# Mutating a nanobody against a Gracilibacteria NADH dehydrogenase

The target was NADH dehydrogenase from unclassified Candidatus Gracilibacteria, possibly just one domain of it.

Target sequence: MQKIIKVCTGKRCSEKFSGYIIKRLEADKKFYHYDENIKIEPSACMGRCENGPNVNFDDEVIGQQNPIKSSEILRKKIEEWKKSN

Starting nanobody, numbered sequentially along the chain: QVQLQESGGGLVQPGGSLRLSCAASGSTSSIDLMGWYRQVPGKERELVATINDGGNTAFADSARGRFTISRGNAKNTVYLQMNNLKPEDTAVYYCWSFVVGEPNPYTWGQGTQVTVSS

A model of the two together, with the target as the first chain:
């Protein structure tokens, strides 16, 4: 089953470089050989823009993200998801 | 491969200022982002400031209004100007670089100690 990662691209989140989060996560899923199992999408405001950038990692919204934090989280998620497959 | 060298750390009184420098060398034309993290022993690293190749900047809430990040003119050097320093700013400050498309996208410097104490 494909996992969906949504990255907030609302104005406040974009001012904090949320676009680089998308680019990094696209590269990460390829480097971890999990590209076909993950879809990364831009998303409108998730309702906590002041705590942005917000990223929804399939079932969990986490705020105050940057490319480094999001990359670390995705790596751990992929490790967990590979074990459940 | 990118190499990073920090400088400018030291001891300063509350309310004082410091300017940290980070010089990048090696394969620097591919760098997408540079910035600063800090770490207090026993705690997670905290992102402080980020700058892209176009000069756009972003800051942690704890740094906004007091810190500025800038890039040297046509250079692979970034600066962190820290003003109105507080004891809670005491940490090891690490310069970092980020190349978005690389398997190992992050490079970290060795760190420079900033101590804010009377």
């Amino acid at each position: 089953m494909q996992k969906i990662i949504k990255v907030c691209t609302g104005k406040r989140c974009s001012e904090k470089f949320s676009g680089y989060i998308i680019k990094r996560l696209e590269a990460d899923k390829k480097f971890y050989h999990y590209d076909e199992n993950i879809k990364i999408e831009p998303s409108a405001c998730m309702g906590r823009c002041e705590n942005g950038p917000n990223v929804n990692f399939d079932d969990e919204v986490i705020g105050q993200q940057n490319p480094i934090k999001s990359s670390e989280i995705l790596r751990k998620k992929i490790e967990e998801w590979k074990k459940s497959n | 491969q990118v190499q990073l060298q920090e400088s400018g750390g030291g001891l300063v009184q509350p309310g004082g200022s410091l300017r940290l420098s980070c010089a990048a060398s090696g394969s620097t034309s591919s760098i997408d982002l540079m910035g600063w993290y800090r770490q207090v022993p026993g705690k997670e690293r905290e992102l402080v400031a980020t700058i892209n190749d176009g000069g756009n900047t972003a800051f942690a809430d704890s740094a906004r209004g007091r810190f500025t990040i800038s890039r040297g003119n046509a250079k692979n050097t970034v600066y962190l100007q820290m003003n109105n320093l507080k004891p809670e700013d005491t940490a090891v400050y690490y310069c970092w670089s980020f190349v978005v498309g690389e398997p190992n996208p992050y490079t970290w410097g060795q760190g420079t100690q900033v101590t804010v104490s009377s």

All structures and binding changes here were computed predictions, not lab measurements.

## Round 1: V100→Y, E102→W and P103→T

As a variant of the starting nanobody, this CDR3 triple mutant was predicted to be a weaker binder. Neither version settled into a reliable position on the target, so contacts could not explain the difference. The starting sequence remained the working design.

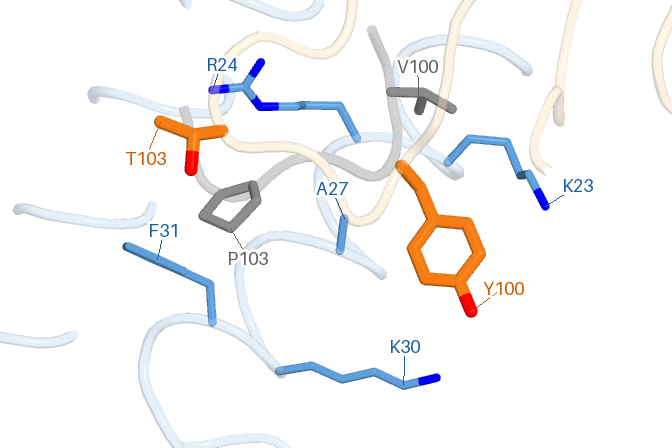
V100→Y and P103→T near target K23, R24, A27 and F31, with old side chains in gray, new ones in orange and target residues in blue. Throughout, dashed lines are the polar contacts of just the one model drawn; the text goes by what most predictions agree on, which may be fewer bonds.

## Round 2: N56→R and G101→M

With these mutations, the nanobody's predicted hold tightened, and a defined binding mode appeared. In CDR2, R56 hydrogen-bonded to the backbone of target E15 and lay against E15 and F17. In CDR3, M101 rested on target A27. Both longer side chains plausibly offered more surface to bury, though their contributions could not be separated. This became the working design.

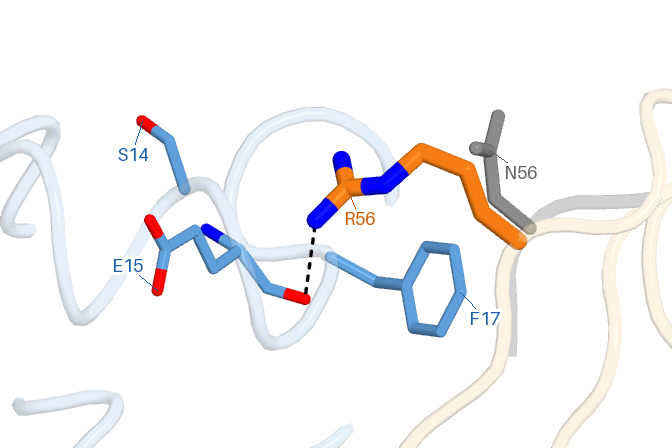
N56→R beside target S14, E15 and F17.

## Round 3: N52→V and R56→K

This CDR2 pair, compared with the working design, produced looser predicted binding. N52 had sat against target F17 and Y20, and R56 against E15 and F17, but the mutant could not be placed reliably. Valine removed a polar group, while lysine kept the charge without arginine's flat guanidinium. Either could have mattered, and both were dropped.

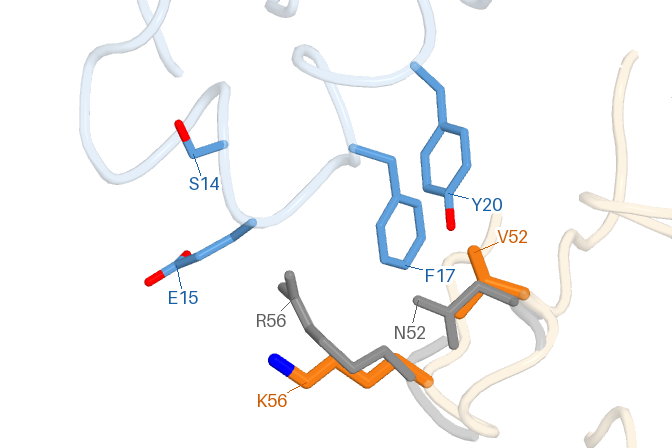
N52→V and R56→K with target E15, F17 and Y20.

## Round 4: D53→Y, P103→Y and P105→E

This variant was modelled as a much weaker binder and was discarded. D53 in CDR2 had only grazed target Y20, while CDR3's P103 and P105 had leaned on target F31 and R24, respectively. The mutant had no clear binding mode. Losing both prolines may have slackened the loop, although D53→Y could also have contributed.

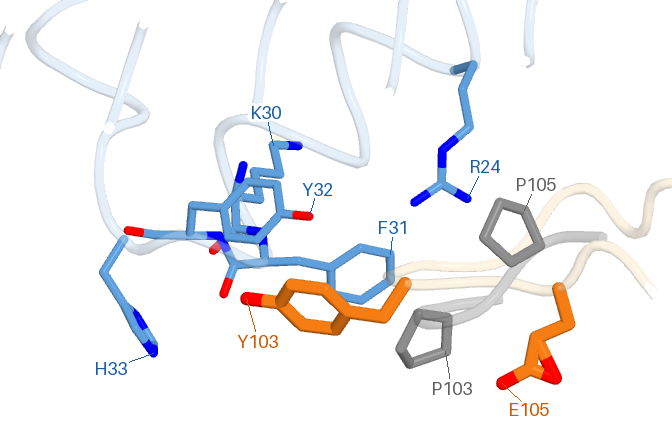
P103→Y and P105→E overlaid on the earlier design's pose, near target R24, K30 and F31.

## Round 5: N52→Q and Y106→F

With these mutations, the predicted hold was essentially unchanged. Q52 stayed against target F17 and Y20 and added a hydrogen bond to Y20. In CDR3, F106 lacked tyrosine's hydrogen bond to target E72 but touched P67 as well as I68. Binder F98 also reached target Y20, while R56 let go of E15. Gains and losses may have cancelled, and the working design stayed.

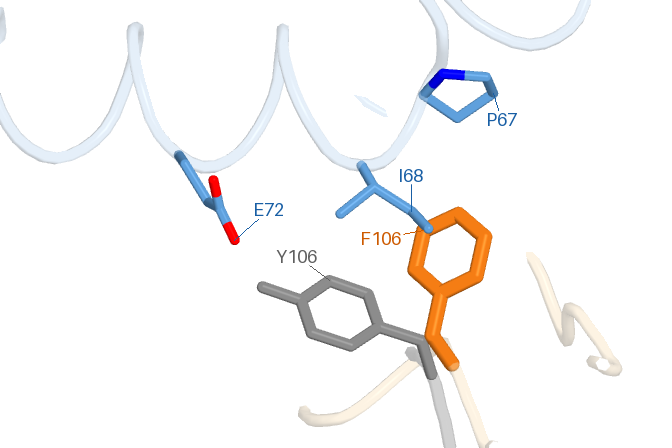
Y106→F beside target P67, I68 and E72.

## Round 6: L33→Y and V100→E

This pair produced far looser computed binding and was rejected. L33 in CDR1 had nestled among target F17, Y20 and P67. V100 had lain against target K23 and R24, with a backbone hydrogen bond to R24. No dependable complex emerged for the mutant. Tyrosine may have crowded the aromatic patch, or glutamate may have suited the hydrocarbon stems of those basic residues poorly.

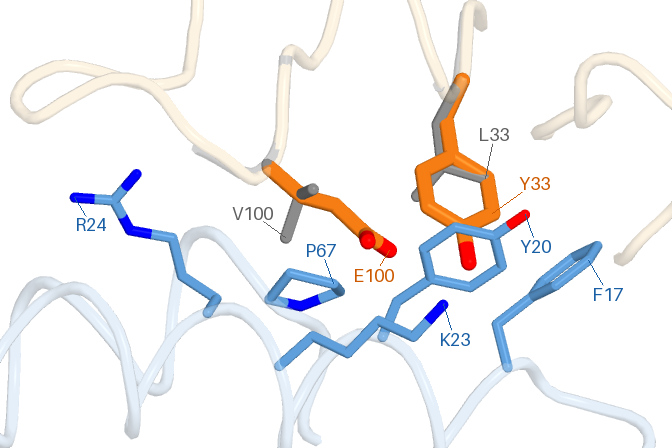
L33→Y and V100→E overlaid on the earlier design's pose, with target F17, Y20, K23, R24 and P67.

## Round 7: Y106→D

As a variant of the working design, Y106→D was predicted to bind about equally well and was not kept. Aspartate still touched target I68 but lost the hydrogen bond to E72. Elsewhere, binder P103 gained a backbone hydrogen bond to target R24, and R56 stopped leaning on E15. Neither the ring at 106 nor its bond to E72 appeared essential.

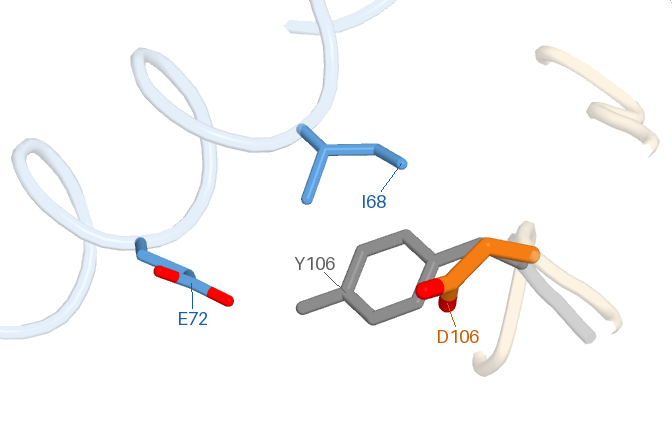
Y106→D next to target I68 and E72.

## Round 8: E102→L

With E102→L, the modelled hold stayed about the same. Both residues hydrogen-bonded to target R24 through the backbone, which probably explained why the charge was dispensable. Binder R56 lost its bond to target E15, and framework W108 lost contact with target I68, at no evident net cost. The working design retained E102.

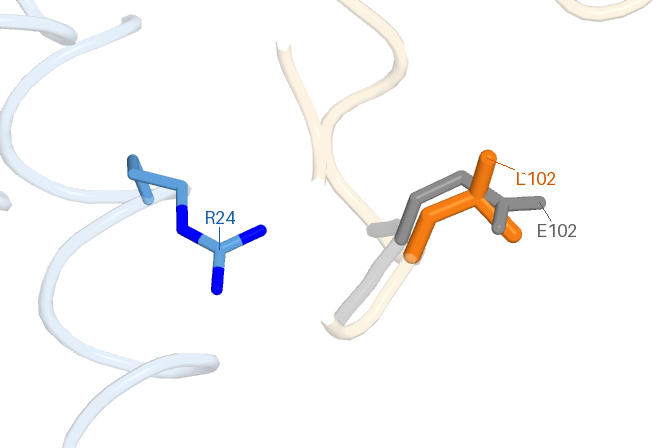
E102→L beside target R24.

## Round 9: L33→M and Y106→R

These mutations produced looser predicted binding and were dropped. The old contacts, L33 with target F17, Y20 and P67 and Y106 with I68 and E72, gave way to an uncertain placement. Since 106 had tolerated other residues, flexible methionine at 33 was a reasonable suspect, but the new positive charge could not be ruled out.

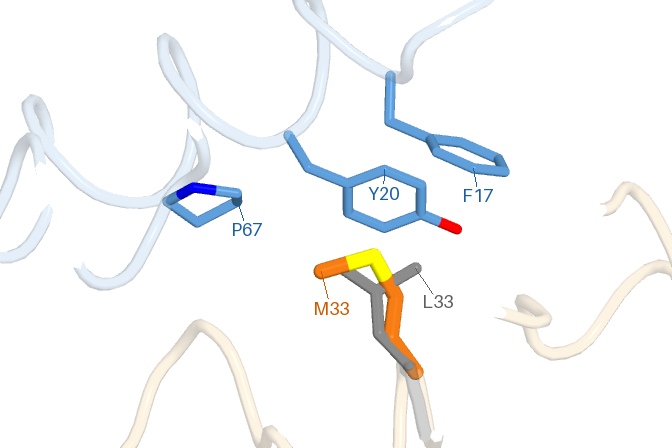
L33→M among target F17, Y20 and P67.

## Round 10: D32→F, E102→D and P105→Q

This variant was predicted to be a far weaker binder, so the working design stood. D32 in CDR1 had only brushed target Y20, while E102's backbone and P105's ring had engaged target R24. The mutant did not dock convincingly. As in round 4, P105 was replaced alongside other residues, leaving its role suggestive but unproven.

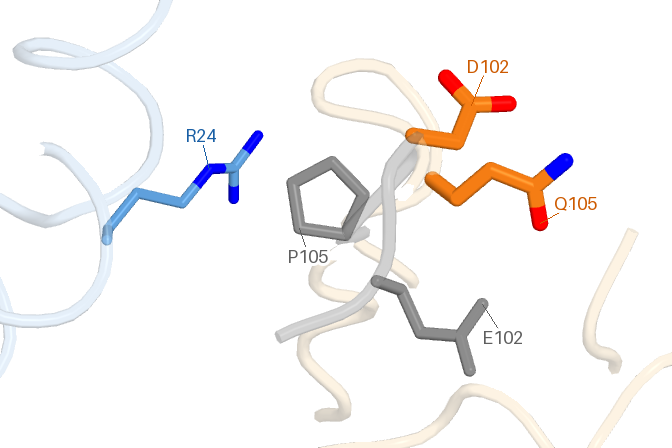
E102→D and P105→Q near target R24.

## Round 11: N52→L

With N52→L alone, the predicted hold loosened sharply, and the mutation was discarded. Asparagine had contacted target F17 and Y20, whereas the leucine variant found no settled position. Aromatic neighbours might seem to invite a hydrophobic residue, but tyrosine also has a hydroxyl. Together with the valine and glutamine variants, this suggested a preference for polarity at 52.

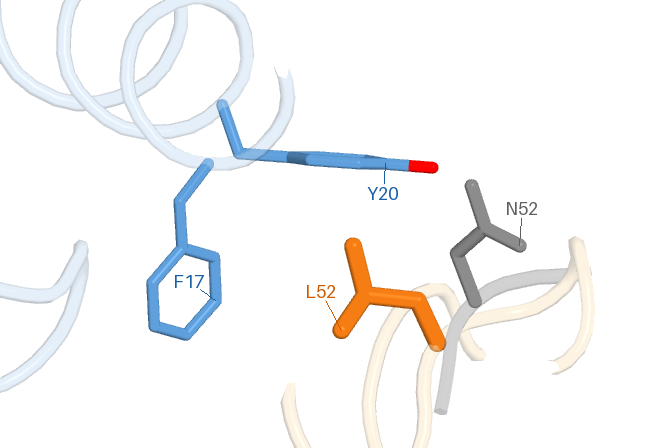
N52→L facing target F17 and Y20.

## Round 12: E102→L and Y106→E

This pair produced looser modelled binding and was not adopted. E102 had bonded to target R24, and Y106 had contacted I68 and E72, but the mutant's placement was unreliable. E102→L had been neutral alone, which pointed to Y106→E or the combination. Glutamate might have been repelled by target E72, although the shorter aspartate had been tolerated.

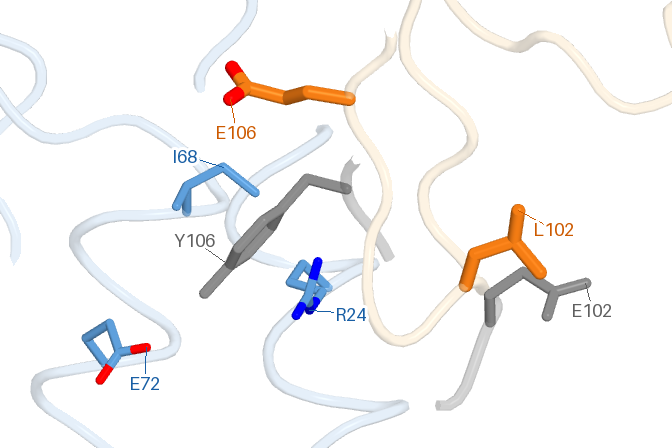
E102→L and Y106→E with target R24, I68 and E72.

## Round 13: M101→L and E102→L

This variant was predicted to be about as effective as the working design, which stayed in place. M101 had rested on target A27, whereas L101 only skimmed R24, A27 and F31. L102 preserved the backbone bond to R24, and binder R56 disengaged from target E15. Close contact with A27 apparently was not critical.

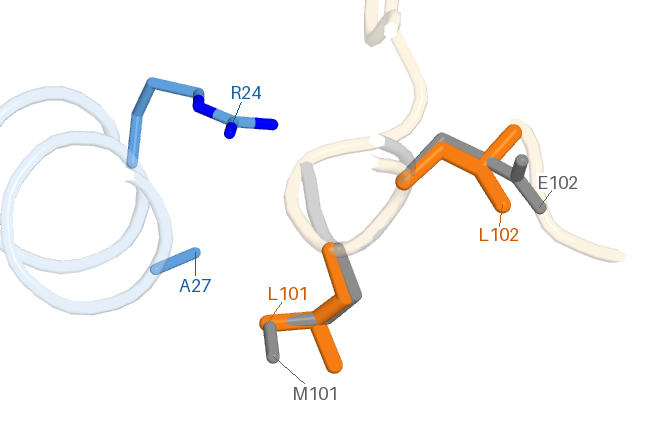
M101→L and E102→L near target R24 and A27.

## Round 14: N52→D, V99→F and Y106→T

With these mutations, the predicted hold tightened greatly, giving a new working design. D52 remained against target F17 and Y20 and added a hydrogen bond to Y20. F99 in CDR3, like valine before it, hardly reached target R24. T106 kept the I68 contact without the E72 bond. Binder V100 gained contact with target Y20, while R56 left E15.

A short, charged acceptor plausibly suited Y20. However, Q52 had also bonded to Y20 in a variant that showed no net gain, and none of the three mutations was tested alone.

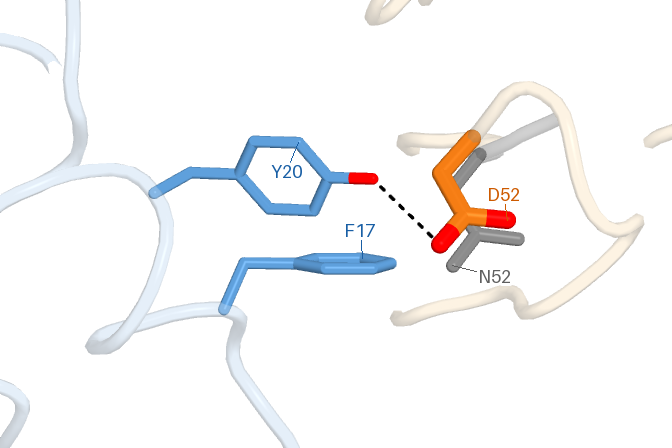
N52→D beside target F17 and Y20.

## Round 15: N104→E

Compared with the new working design, N104→E produced tighter predicted binding and was carried forward. Neither residue at this CDR3 position touched the target consistently, so contacts did not explain the gain. A change in loop shape was one possibility, as was longer-range attraction to the basic stretch around target K23 and R24.

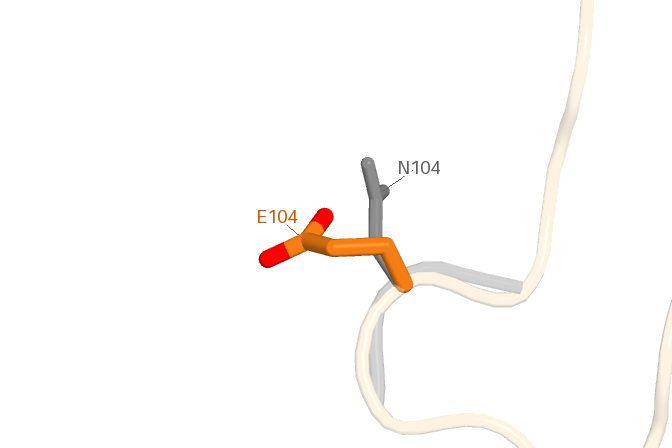
N104→E, with no target residue close enough to be drawn.

## Round 16: L33→I

As a variant of the working design, L33→I was predicted to be a much weaker binder and was rejected. Leucine had fitted against target F17 and Y20, but its isomer left the complex poorly defined. Isoleucine is equally large and similarly hydrophobic but branches nearer the backbone, so shape probably mattered. That also fitted the losses in the variants carrying tyrosine or methionine here.

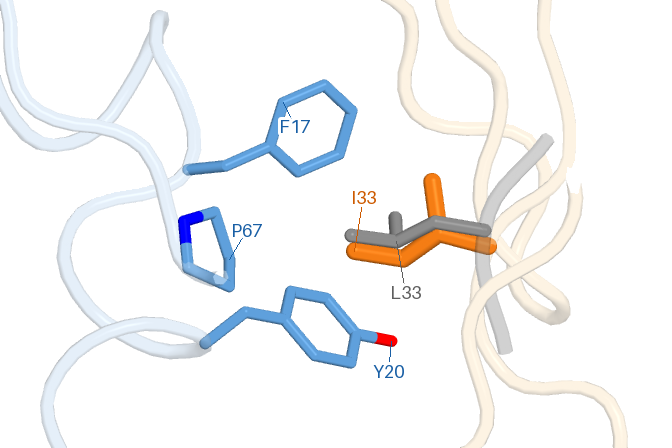
L33→I with target F17, Y20 and P67.

## Round 17: A58→I

With A58→I in CDR2, the computed hold loosened, so alanine stayed. Both side chains touched target K16 and F17, and the contacts offered no clear explanation. The extra bulk reached no new partner and may simply have been awkward to accommodate.

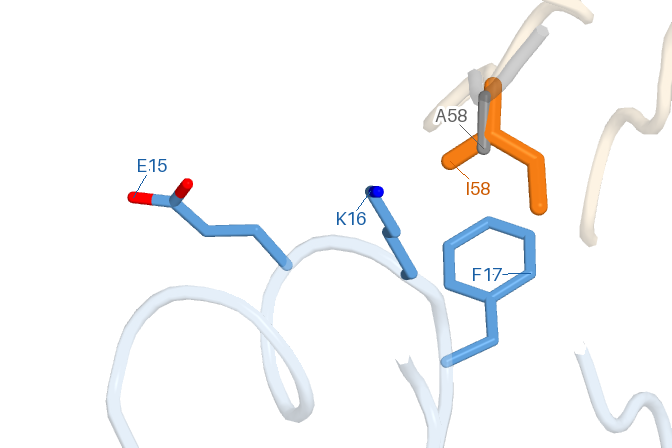
A58→I next to target E15, K16 and F17.

## Round 18: P105→G

This mutation produced much looser predicted binding and was dropped. Proline had pressed against target R24, while glycine made no lasting contact. Binder V100 picked up contact with R24, but W108 came away from target I68. This single change showed that P105 mattered in the model, probably by supplying a contact surface while stiffening CDR3.

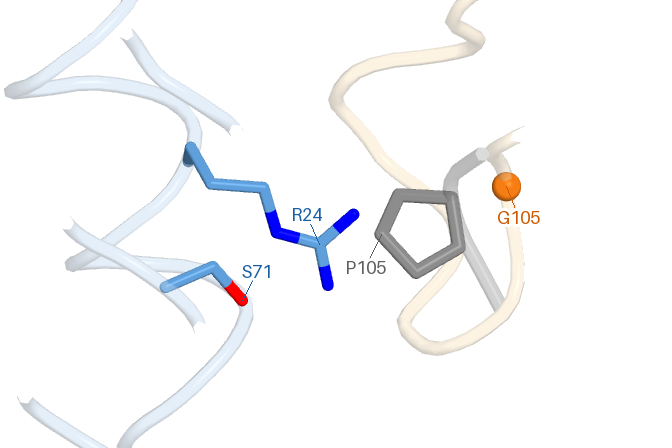
P105→G near target R24 and S71.

## Round 19: T57→Q and P105→L

This variant was modelled as a far weaker binder and was not kept. T57 in CDR2 had been marginally in touch with target E15 and F17, and P105 had met R24. The mutant lacked a trustworthy binding mode. Leucine's hydrophobic bulk seemed unable to stand in for proline's ring, though T57→Q may have shared the blame.

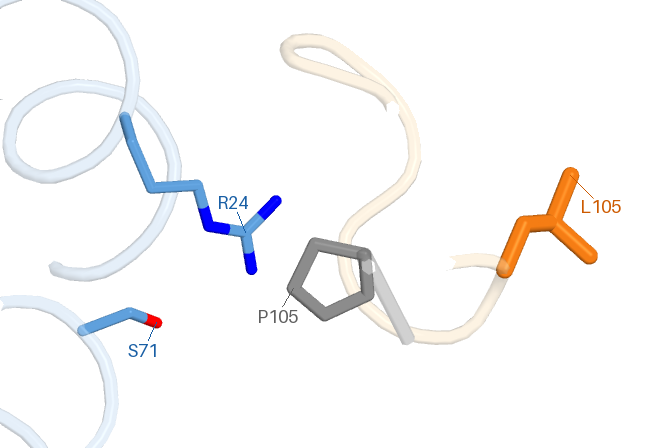
P105→L overlaid on the earlier design's pose, near target R24 and S71.

## The resulting design

The best design was the one from round 15, carrying N52→D, N56→R, V99→F, G101→M, N104→E and Y106→T. It was predicted to bind far better than the starting nanobody, with moderate confidence in the modelled interface.

Final sequence: QVQLQESGGGLVQPGGSLRLSCAASGSTSSIDLMGWYRQVPGKERELVATIDDGGRTAFADSARGRFTISRGNAKNTVYLQMNNLKPEDTAVYYCWSFFVMEPEPTTWGQGTQVTVSS

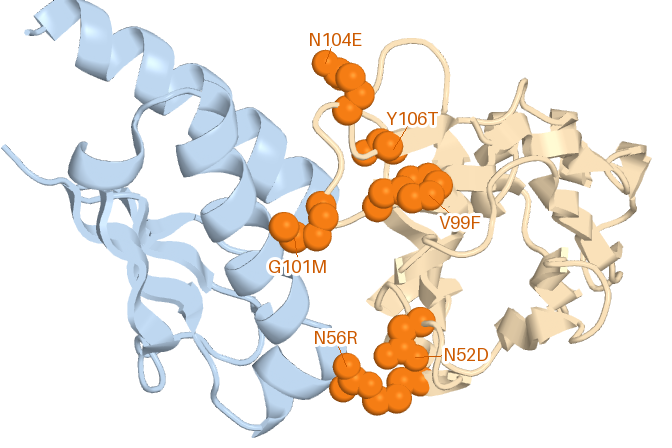
The whole final complex, with the target in pale blue, the binder in pale orange and side chains that differ from the start as orange spheres.

## What the predictions favored against this target

Target F17 and Y20 formed the central patch. Binder L33 and D52 contacted both, T50, R56 and A58 surrounded F17, and V100 reached Y20. The predictions favored leucine specifically at 33, a polar residue able to hydrogen-bond at 52, and a small side chain at 58. R56 and M101 arrived together with a gain, though R56's bond to target E15 proved dispensable.

The target helix running from K23 to F31 was met by CDR3. Binder V100, E102 and P103 made backbone hydrogen bonds to R24, while F98 and P105 lay against it. M101 covered target A27, and P103 touched F31. Loop shape appeared important here, with proline favored at 105, leucine tolerated at 101 and 102, and glutamate preferred to asparagine at 104.

Target I68 was contacted by binder W96, F98, T106 and W108, and position 106 did not need to be aromatic. In the framework, Y37 hydrogen-bonded to target N66, L47 touched it, and D61 formed a salt bridge with target K16. Of these binder positions, only 106 was varied.

The predictions argued against replacing L33 or P105, making 52 hydrophobic or enlarging 58. Arginine or glutamate at 106, and tyrosine or glutamate at 100, also deserved caution, although each appeared only alongside other mutations.